# Side-chain replacements in a minibinder against a Chloroflexota nucleoside deaminase

The binder covered a surface of the target, a nucleoside deaminase from Chloroflexota, made largely of loops and adjoining stretches of helix. One part was a polar recess containing histidine, glutamate and cysteine. Beside it lay prolines, aliphatic side chains and asparagines, with backbone groups available for hydrogen bonding. All structures and binding outcomes described here were computed from modelled complexes, and none was measured.

Target sequence: MSSPVMRCGYNYGRLTGMDQFMQRAYELAVQSRDENGAPYGAVIVRGEAIIGEGRNITHQNNDPTSHAEIEAIRDAKVQDSYADTVMYATGLPCIMCAGAIVRMNIPKVIVGAVPPNNISLAFMREHGIEVIELDSEACKQLVGLA

Starting sequence of the 84-residue binder: DELEEAARALARYFRRNPELGRAFRKALRSIIAKYAGDEELARKQVSAFIKMAGKLAEKAEKGISPEEFERRLRAIHYFLMGIS

This is the structural model for those sequences.
């Protein structure tokens, strides 16, 4: 059994399936799950800084638009440009959130888990958004894929 | 086939847990209603729901509590509804 200190360096993707930014999005998703909500989280990153973050609160707030990605954009507030940012999302942005990503000109989205039969993956790619599918085991477990 | 195996696992689990069977059917109707405008997509999403819930039911027979089953079933439901 490793010591906690030595094993902290093992937060690289091989052991957890996540880098630090997806790890934060995952923690936000777990927070929503623990609140009896939908287990989704997202962060928006510029350089090495998280400039906005959010969890799905649609159930908690009785608000069908309060998806994790929308909340992350709200938290980031007005920016001169989003063109130098990357969004990390534990699940694939839905068509509403994909539209927001395109509208804000966020050029890259890193996704933990992708549902079958989705329409938003192709939508984002067709609008010039680079979408990276991590196929994260942790994110898949949150949403019942694994 | 995989869908038939899932249905059998669900039937077995819901015989012991009828409240969860009702939750499952409610979620299934919700998925059908969401995708009603596209019959082929609705069929695919229903099939995915049954398969994913069936795998969960198999795990539940090996130690997942009914409360945990319900929580994970809700997560699958949100996922197939396109919640993010």
């Amino acid at each position: 059994m490793s010591s906690p200190v030595m094993r902290c360096g093992y937060n690289y993707g091989r052991l957890t399936g996540m880098d630090q930014f997806m790890q934060r999005a995952y923690e936000l998703a777990v927070q929503s799950r623990d609140e009896n909500g939908a287990p989704y989280g997202a962060v928006i990153v510029r350089g090495e800084a998280i400039i906005g973050e959010g969890r799905n609160i649609t159930h908690q707030n009785n608000d069908p638009t309060s998806h994790a990605e929308i909340e992350a954009i709200r938290d980031a507030k007005v920016q001169d440009s989003y063109a130098d940012t990357v969004m990390y999302a534990t699940g694939l942005p839905c068509i509403m959130c994909a539209g927001a990503i395109v509208r804000m000109n966020i050029p890259k989205v890193i996704v933990g888990a992708v549902p079958p039969n989705n329409i938003s993956l192709a939508f984002m790619r067709e609008h010039g958004i680079e979408v990276i599918e991590l196929d994260s085991e942790a994110c898949k477990q949150l949403v019942g894929l694994a | 086939d995989e869908l038939e195996e899932a249905a059998r696992a669900l039937a077995r689990y819901f015989r012991r847990n009828p409240e969860l069977g009702r939750a499952f059917r409610k979620a299934l109707r919700s998925i059908i209603a969401k995708y009603a405008g596209d019959e082929e997509l609705a069929r695919k999403q229903v099939s995915a729901f049954i398969k994913m819930a069936g795998k969960l039911a198999e795990k539940a027979e090996k130690g997942i509590s009914p409360e945990e089953f319900e929580r994970r079933l809700r997560a699958i439901h949100y996922f197939l509804m396109g919640i993010s």

In the starting design, the binder's third helix set Leu41, Lys44 and Gln45 against target Asn117, and Met52 against target Gly144 and Leu145. Its fourth helix placed Tyr78 on target Ala38, Phe79 among nonpolar residues including target Pro115 and Val143, and Leu80 on target Pro116. The binder's last residue, Ser84, reached target His67 and Glu69 in the recess. Each round made one or more replacements in the parent, meaning the best design up to that point, and was judged against it.

1. The K44E+M52Y+G82Y mutant was expected to bind the target far less avidly than the parent. In the parent, Lys44 lay against target Asn117, Met52 lay against target Gly144 and Leu145, and Gly82 grazed target His67 and Cys94. The mutant could not be placed reliably on the target, so its contacts were unknown. Crowding by the tyrosine rings and the charge reversal were both possible causes. The parent was kept.

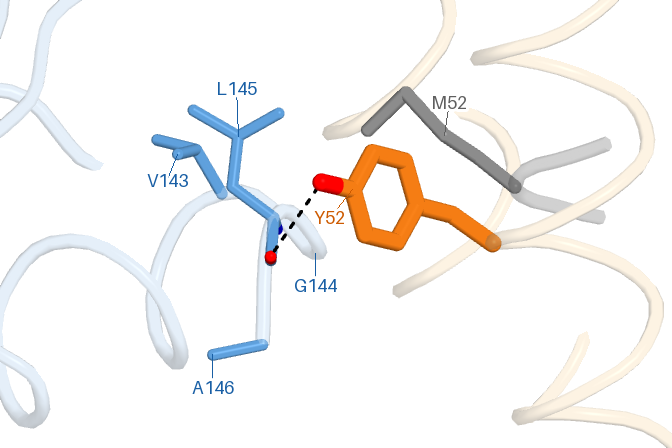
M52Y near target Val143, Gly144, Leu145 and Ala146, with the old side chain in gray, the new one in orange and target residues in blue. Throughout, dashed lines are the polar contacts of just the one model drawn; a bond that most other predictions lack is treated as absent in the text.

2. Applied to this binder, A7R+Q45M+A75S+F79T was predicted to benefit binding. Thr79 exchanged the broad nonpolar contact of phenylalanine for hydrogen bonds to target Tyr40 and the backbone of target Val143. Ser75 kept alanine's contact with target Val143 and added Pro39. Met45 lost glutamine's hydrogen bond to target Asn117 but rested on both that residue and Pro116, while position 7 had no lasting contact before or after. Elsewhere, binder Tyr35 gained a hydrogen bond to target Asn117, and binder Lys44 shifted to bond with the backbone of target Pro116. Better pairing of polar groups may have explained the gain, although no single replacement could be credited. All four were carried forward.

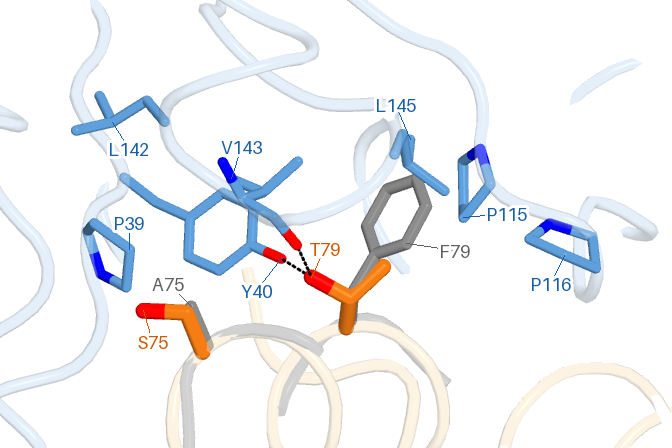
F79T and A75S among target residues including Pro39, Tyr40, Pro116, Val143 and Leu145.

3. S84N in the binder greatly weakened predicted binding. The serine side chain had formed hydrogen bonds with target His67 and Glu69 and the backbone of target Cys94. Asparagine bonded to the backbone of target Leu92 and Cys94 and leaned on target Tyr40, His67 and Pro93, but the side-chain bonds to His67 and Glu69 were gone. The recess appeared to suit a small hydroxyl better than a longer amide, whatever else the amide could touch. Ser84 was retained.

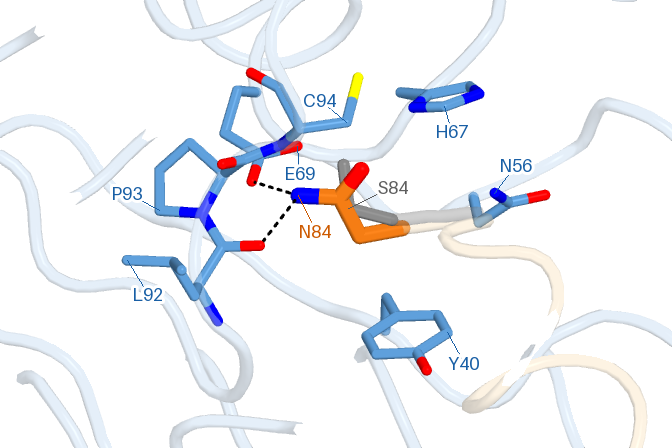
S84N with target residues including Tyr40, His67, Glu69, Leu92 and Cys94.

4. If K62N+S75K+I76F were made, binding would be expected to be severely compromised. Binder Ser75 had fitted against target Pro39 and Val143, and Ile76 against target Gly144, whereas Lys62 had no consistent contact. No dependable arrangement of the complex emerged for the mutant. Enlarging neighbouring residues on the contact face could have held the fourth helix away from the target, but this remained an inference. The replacements were discarded.

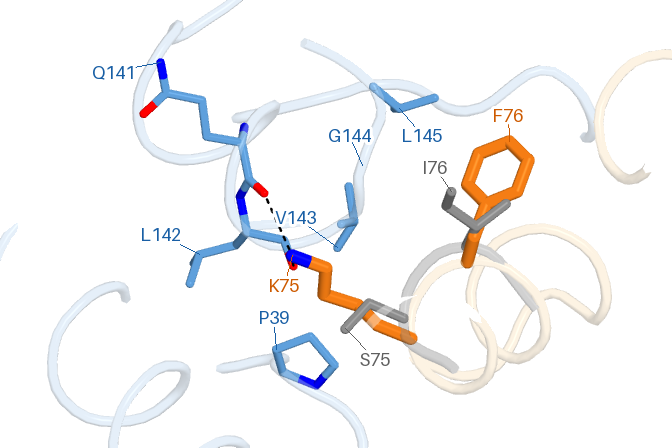
S75K and I76F beside target Pro39 and the stretch from Gln141 to Leu145.

5. The A48G mutant was predicted to bind less avidly than the parent. Alanine, in the binder's third helix, had only brushed target Pro116, and glycine made no lasting contact. Because glycine gives the backbone more freedom and favors helices much less than alanine does, the cost may have come from a less stable helix as well as from the missing methyl contact. Ala48 stayed.

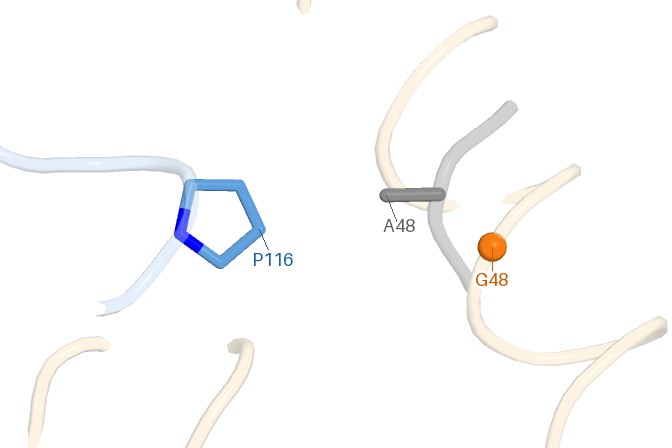
A48G near target Pro116.

6. Applied to the parent, S84Q was predicted to be highly detrimental to binding. The replacement removed the hydroxyl that bonded to target His67 and Glu69, and the mutant had no trustworthy placement from which to read new contacts. Glutamine is one methylene longer than asparagine. Together with round 3, this suggested that the ability to form hydrogen bonds was insufficient here unless the side chain also had a suitable length. The parent was unchanged.

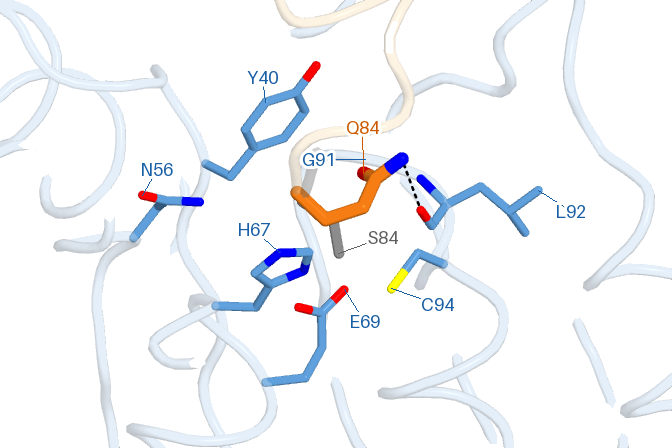
S84Q with target residues including Asn56, His67, Glu69 and Cys94.

7. Y78W in the binder strengthened modelled binding. Tyrosine had covered target Gly37 and Ala38, and tryptophan extended that coverage to target Pro39 and His59. Binder Ile83 also came to rest on target Tyr40, and Ser84 on target Pro93. Glycine and alanine leave a loop's backbone accessible to a flat ring, so the wider indole plausibly made fuller use of this patch. The mutant became the parent.

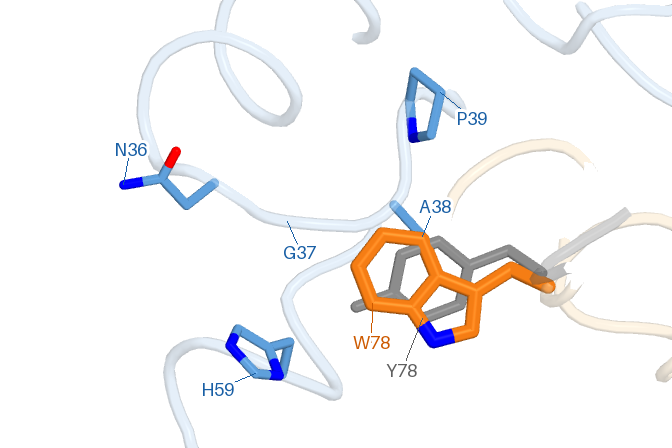
Y78W beside target Asn36, Gly37, Ala38, Pro39 and His59.

8. If M52L were made, binding would be expected to improve. Methionine and leucine at this third-helix position both lay against target Leu145, so the contacts did not explain the difference. Leucine has fewer rotatable bonds and might have given up less freedom in making the same nonpolar contact. Leu52 was carried forward.

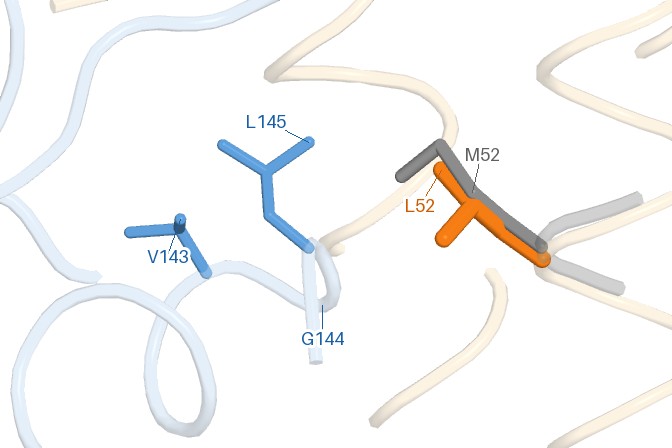
M52L near target Val143, Gly144 and Leu145.

9. The L80S mutant was expected to bind much less avidly than the parent. Leucine had reached from the fourth helix to target Pro116, whereas serine made no persistent contact. Binder Lys44 also lost its packing against that proline, and Trp78 shifted from target His59 toward Pro39. A proline ring offers a nonpolar face, and a short polar side chain probably left it poorly covered. Leu80 was kept.

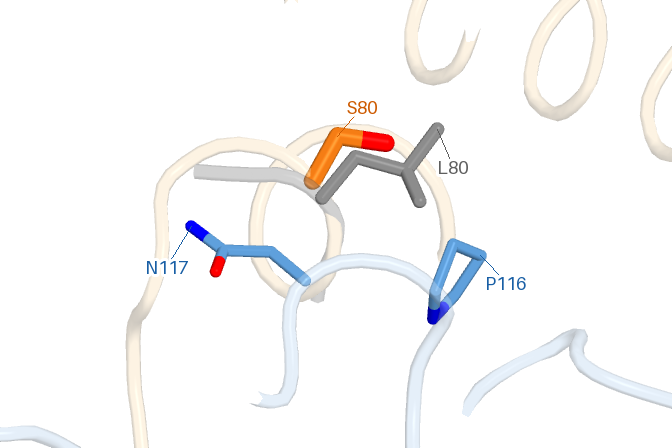
L80S near target Pro116 and Asn117.

10. Applied together, K44H+L52V+L80Y+G82D were predicted to be strongly detrimental to binding. His44 only skimmed target Pro116, losing lysine's packing and its hydrogen bond to the target backbone. The shorter Val52 gave up target Leu145 and scarcely reached Gly144. Tyr80 still met target Pro116, as leucine had, while Asp82 pressed on target Cys94, which glycine had merely grazed. Either the lost contacts or a carboxylate placed near the recess could have been costly, and their effects could not be separated. None was adopted.

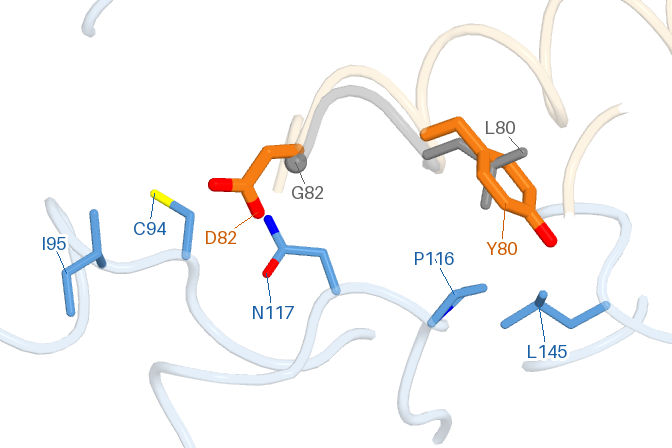
G82D and L80Y with target Cys94, Ile95, Pro116, Asn117 and Leu145.

11. R22E+R71M+W78Y in the binder strengthened predicted binding. Arg71 had held a positive charge close to target Arg33, and methionine preserved the contact without the like charge. The restored Tyr78 gave up target His59 but covered target Gly37, Ala38 and Pro39 and bonded to the backbone of Asn36. Binder Arg74 also gained packing and a hydrogen bond with target Asn36, while position 22 remained without a steady contact. Relief of repulsion and the new bonds were plausible contributors, but the round did not show that tyrosine alone surpassed tryptophan, which had been favored in round 7. All three replacements entered the parent.

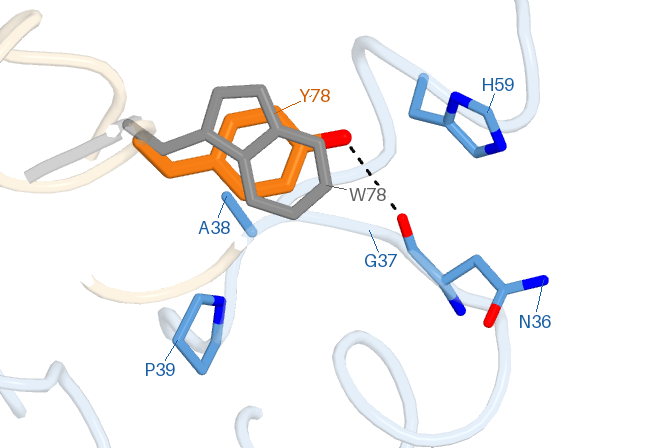
W78Y beside target Asn36, Gly37, Ala38, Pro39 and His59.

12. If Y35L were made, binding would be expected to suffer. Tyrosine had extended from the binder's second helix to form a hydrogen bond with target Asn117. Leucine, shorter and without a hydroxyl, had no regular contact with the target. The backbone of binder Leu80 picked up a bond to target Asn117, and Ser75 touched target Val143, but these apparently did not make up for the tyrosine. Tyr35 was retained.

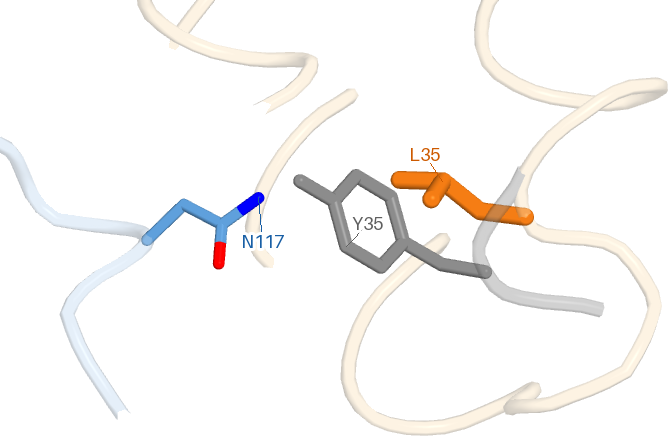
Y35L near target Asn117.

13. The Y35F+K44N+Y78F+I83V mutant was predicted to bind far less avidly than the parent. Phe35 touched target Asn117 without bonding to it, and Phe78 stayed on target Gly37 and Ala38 but lost Pro39 and the bond to the Asn36 backbone. Asn44 lost lysine's hold on target Pro116. Val83 made the same glancing contacts as isoleucine. The simultaneous loss of hydrogen bonds was a likely explanation, though the share of each replacement was unknown. The parent was kept.

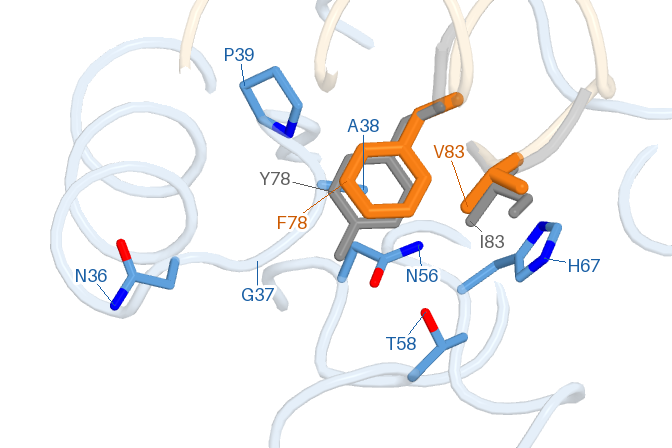
Y78F and I83V with target residues including Asn36, Ala38, Pro39, Asn56 and His67.

14. Applied to this binder, T79W was predicted to be very harmful to binding. Tryptophan spread over target Tyr40, Ala113 through Pro116, Val143 and Leu145, but lacked threonine's hydrogen bonds to target Tyr40 and the Val143 backbone. Binder Lys44 also lost its grip on target Pro116, and Arg74 its packing on target Asn36. The large ring probably disturbed the surrounding fit while leaving polar groups unpaired, so that touching more of the target brought no advantage. Thr79 stayed.

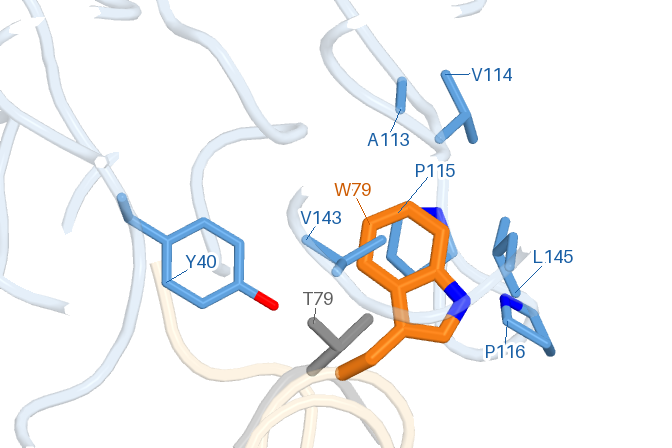
T79W among target Tyr40, Ala113 through Pro116, Val143 and Leu145.

15. M45Y in the binder sharply weakened computed binding. Tyrosine lay against target Pro116 and Asn117 just as methionine had, and the differences appeared elsewhere. Binder Lys44 lost its bond to the backbone of target Pro116, and Ser84 lost its backbone bond to target Asn56 and its contact with Pro93. A rigid ring in place of a flexible chain may have shifted the seating of the binder as far away as its terminus. Met45 was retained.

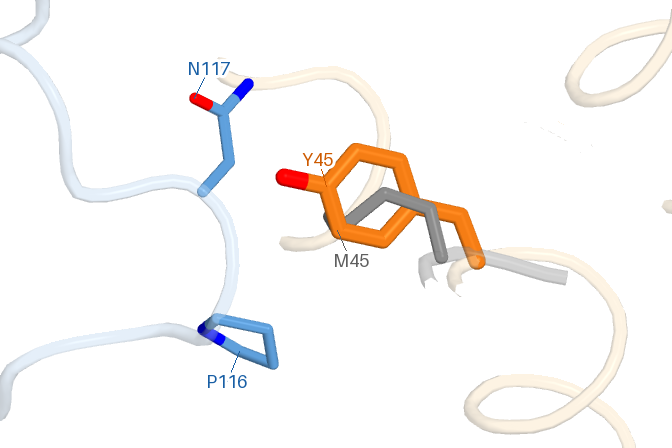
M45Y beside target Pro116 and Asn117.

16. If Y78M were made, binding would be expected to be greatly compromised. Methionine touched only target Ala38, surrendering tyrosine's contacts with target Gly37 and Pro39 and its bond to the Asn36 backbone. Neighbouring contacts were rearranged, and binder Arg74 no longer rested on target Asn36. Since both tyrosine and tryptophan had served here, this loop seemed to call for a broad aromatic face that a slender hydrophobic chain could not supply. Tyr78 was kept.

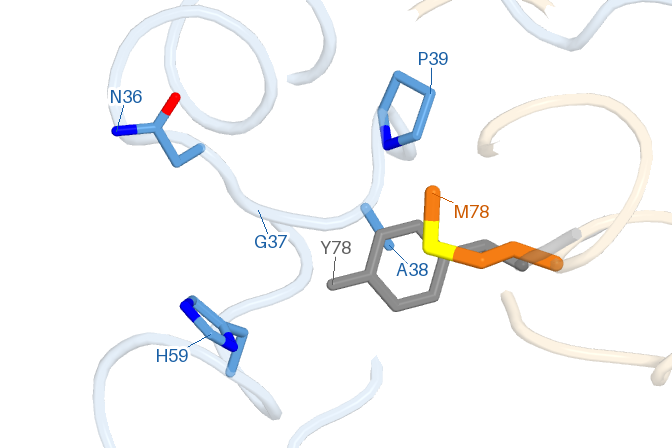
Y78M beside target Asn36, Gly37, Ala38, Pro39 and His59.

17. The Y35W+K44F+L80A+I83K mutant was expected to bind much less avidly than the parent. Binder Tyr35 had bonded to target Asn117, Lys44 and Leu80 had held target Pro116, and Ile83 had lightly touched target residues including Asn56 and His67. The mutant's position on the target was too uncertain to assign contacts. Shortening Leu80 recalled round 9, but the new rings or the added charge at position 83 could also have contributed. The replacements were not carried forward.

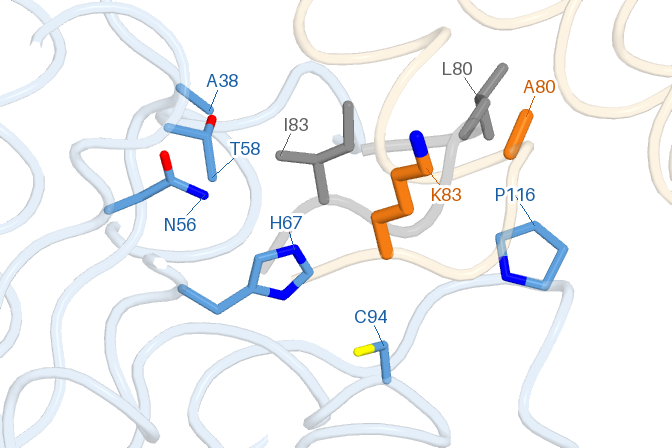
I83K and L80A with target Ala38, Asn56, Thr58, His67, Cys94 and Pro116.

The best design was the one produced in round 11. It differed from the start by A7R+R22E+Q45M+M52L+R71M+A75S+F79T, had a confidently modelled interface, and was predicted to bind far better than the starting design.

Final sequence: DELEEARRALARYFRRNPELGEAFRKALRSIIAKYAGDEELARKMVSAFIKLAGKLAEKAEKGISPEEFEMRLRSIHYTLMGIS

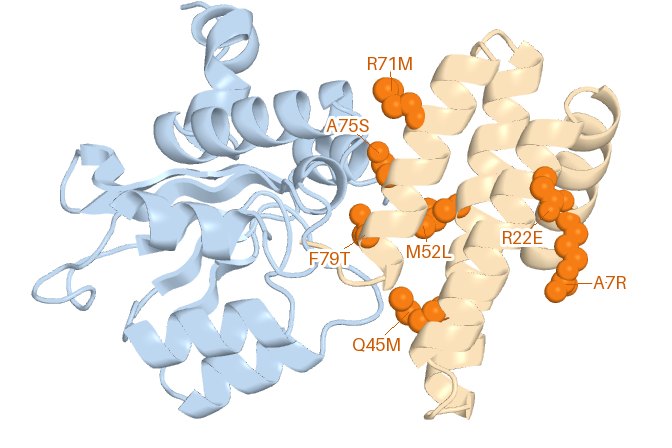
The whole final complex, with the target in pale blue, the binder in pale orange and the side chains that differ from the start as orange spheres.

The predictions favored a binder that matched side-chain size and polarity to each patch of this target. Single replacements supported a small serine at binder position 84 for target His67 and Glu69, an aromatic tyrosine or tryptophan at 78 over target Gly37 and Ala38, and leucines at 80 and 52 against target Pro116 and Leu145, respectively. They also favored hydrogen-bonding threonine over tryptophan at 79, flexible methionine over tyrosine at 45, and a tyrosine at 35 able to reach target Asn117. Less directly, combined replacements pointed to lysine at 44 for the backbone of target Pro116, a small residue at 75, and an uncharged one at 71 beside target Arg33. The predictions argued against longer amides at 84, bulky rings at 45 and 79, glycine at 48 within the third helix, and giving up either the ring at 78 or the nonpolar reach of Leu80.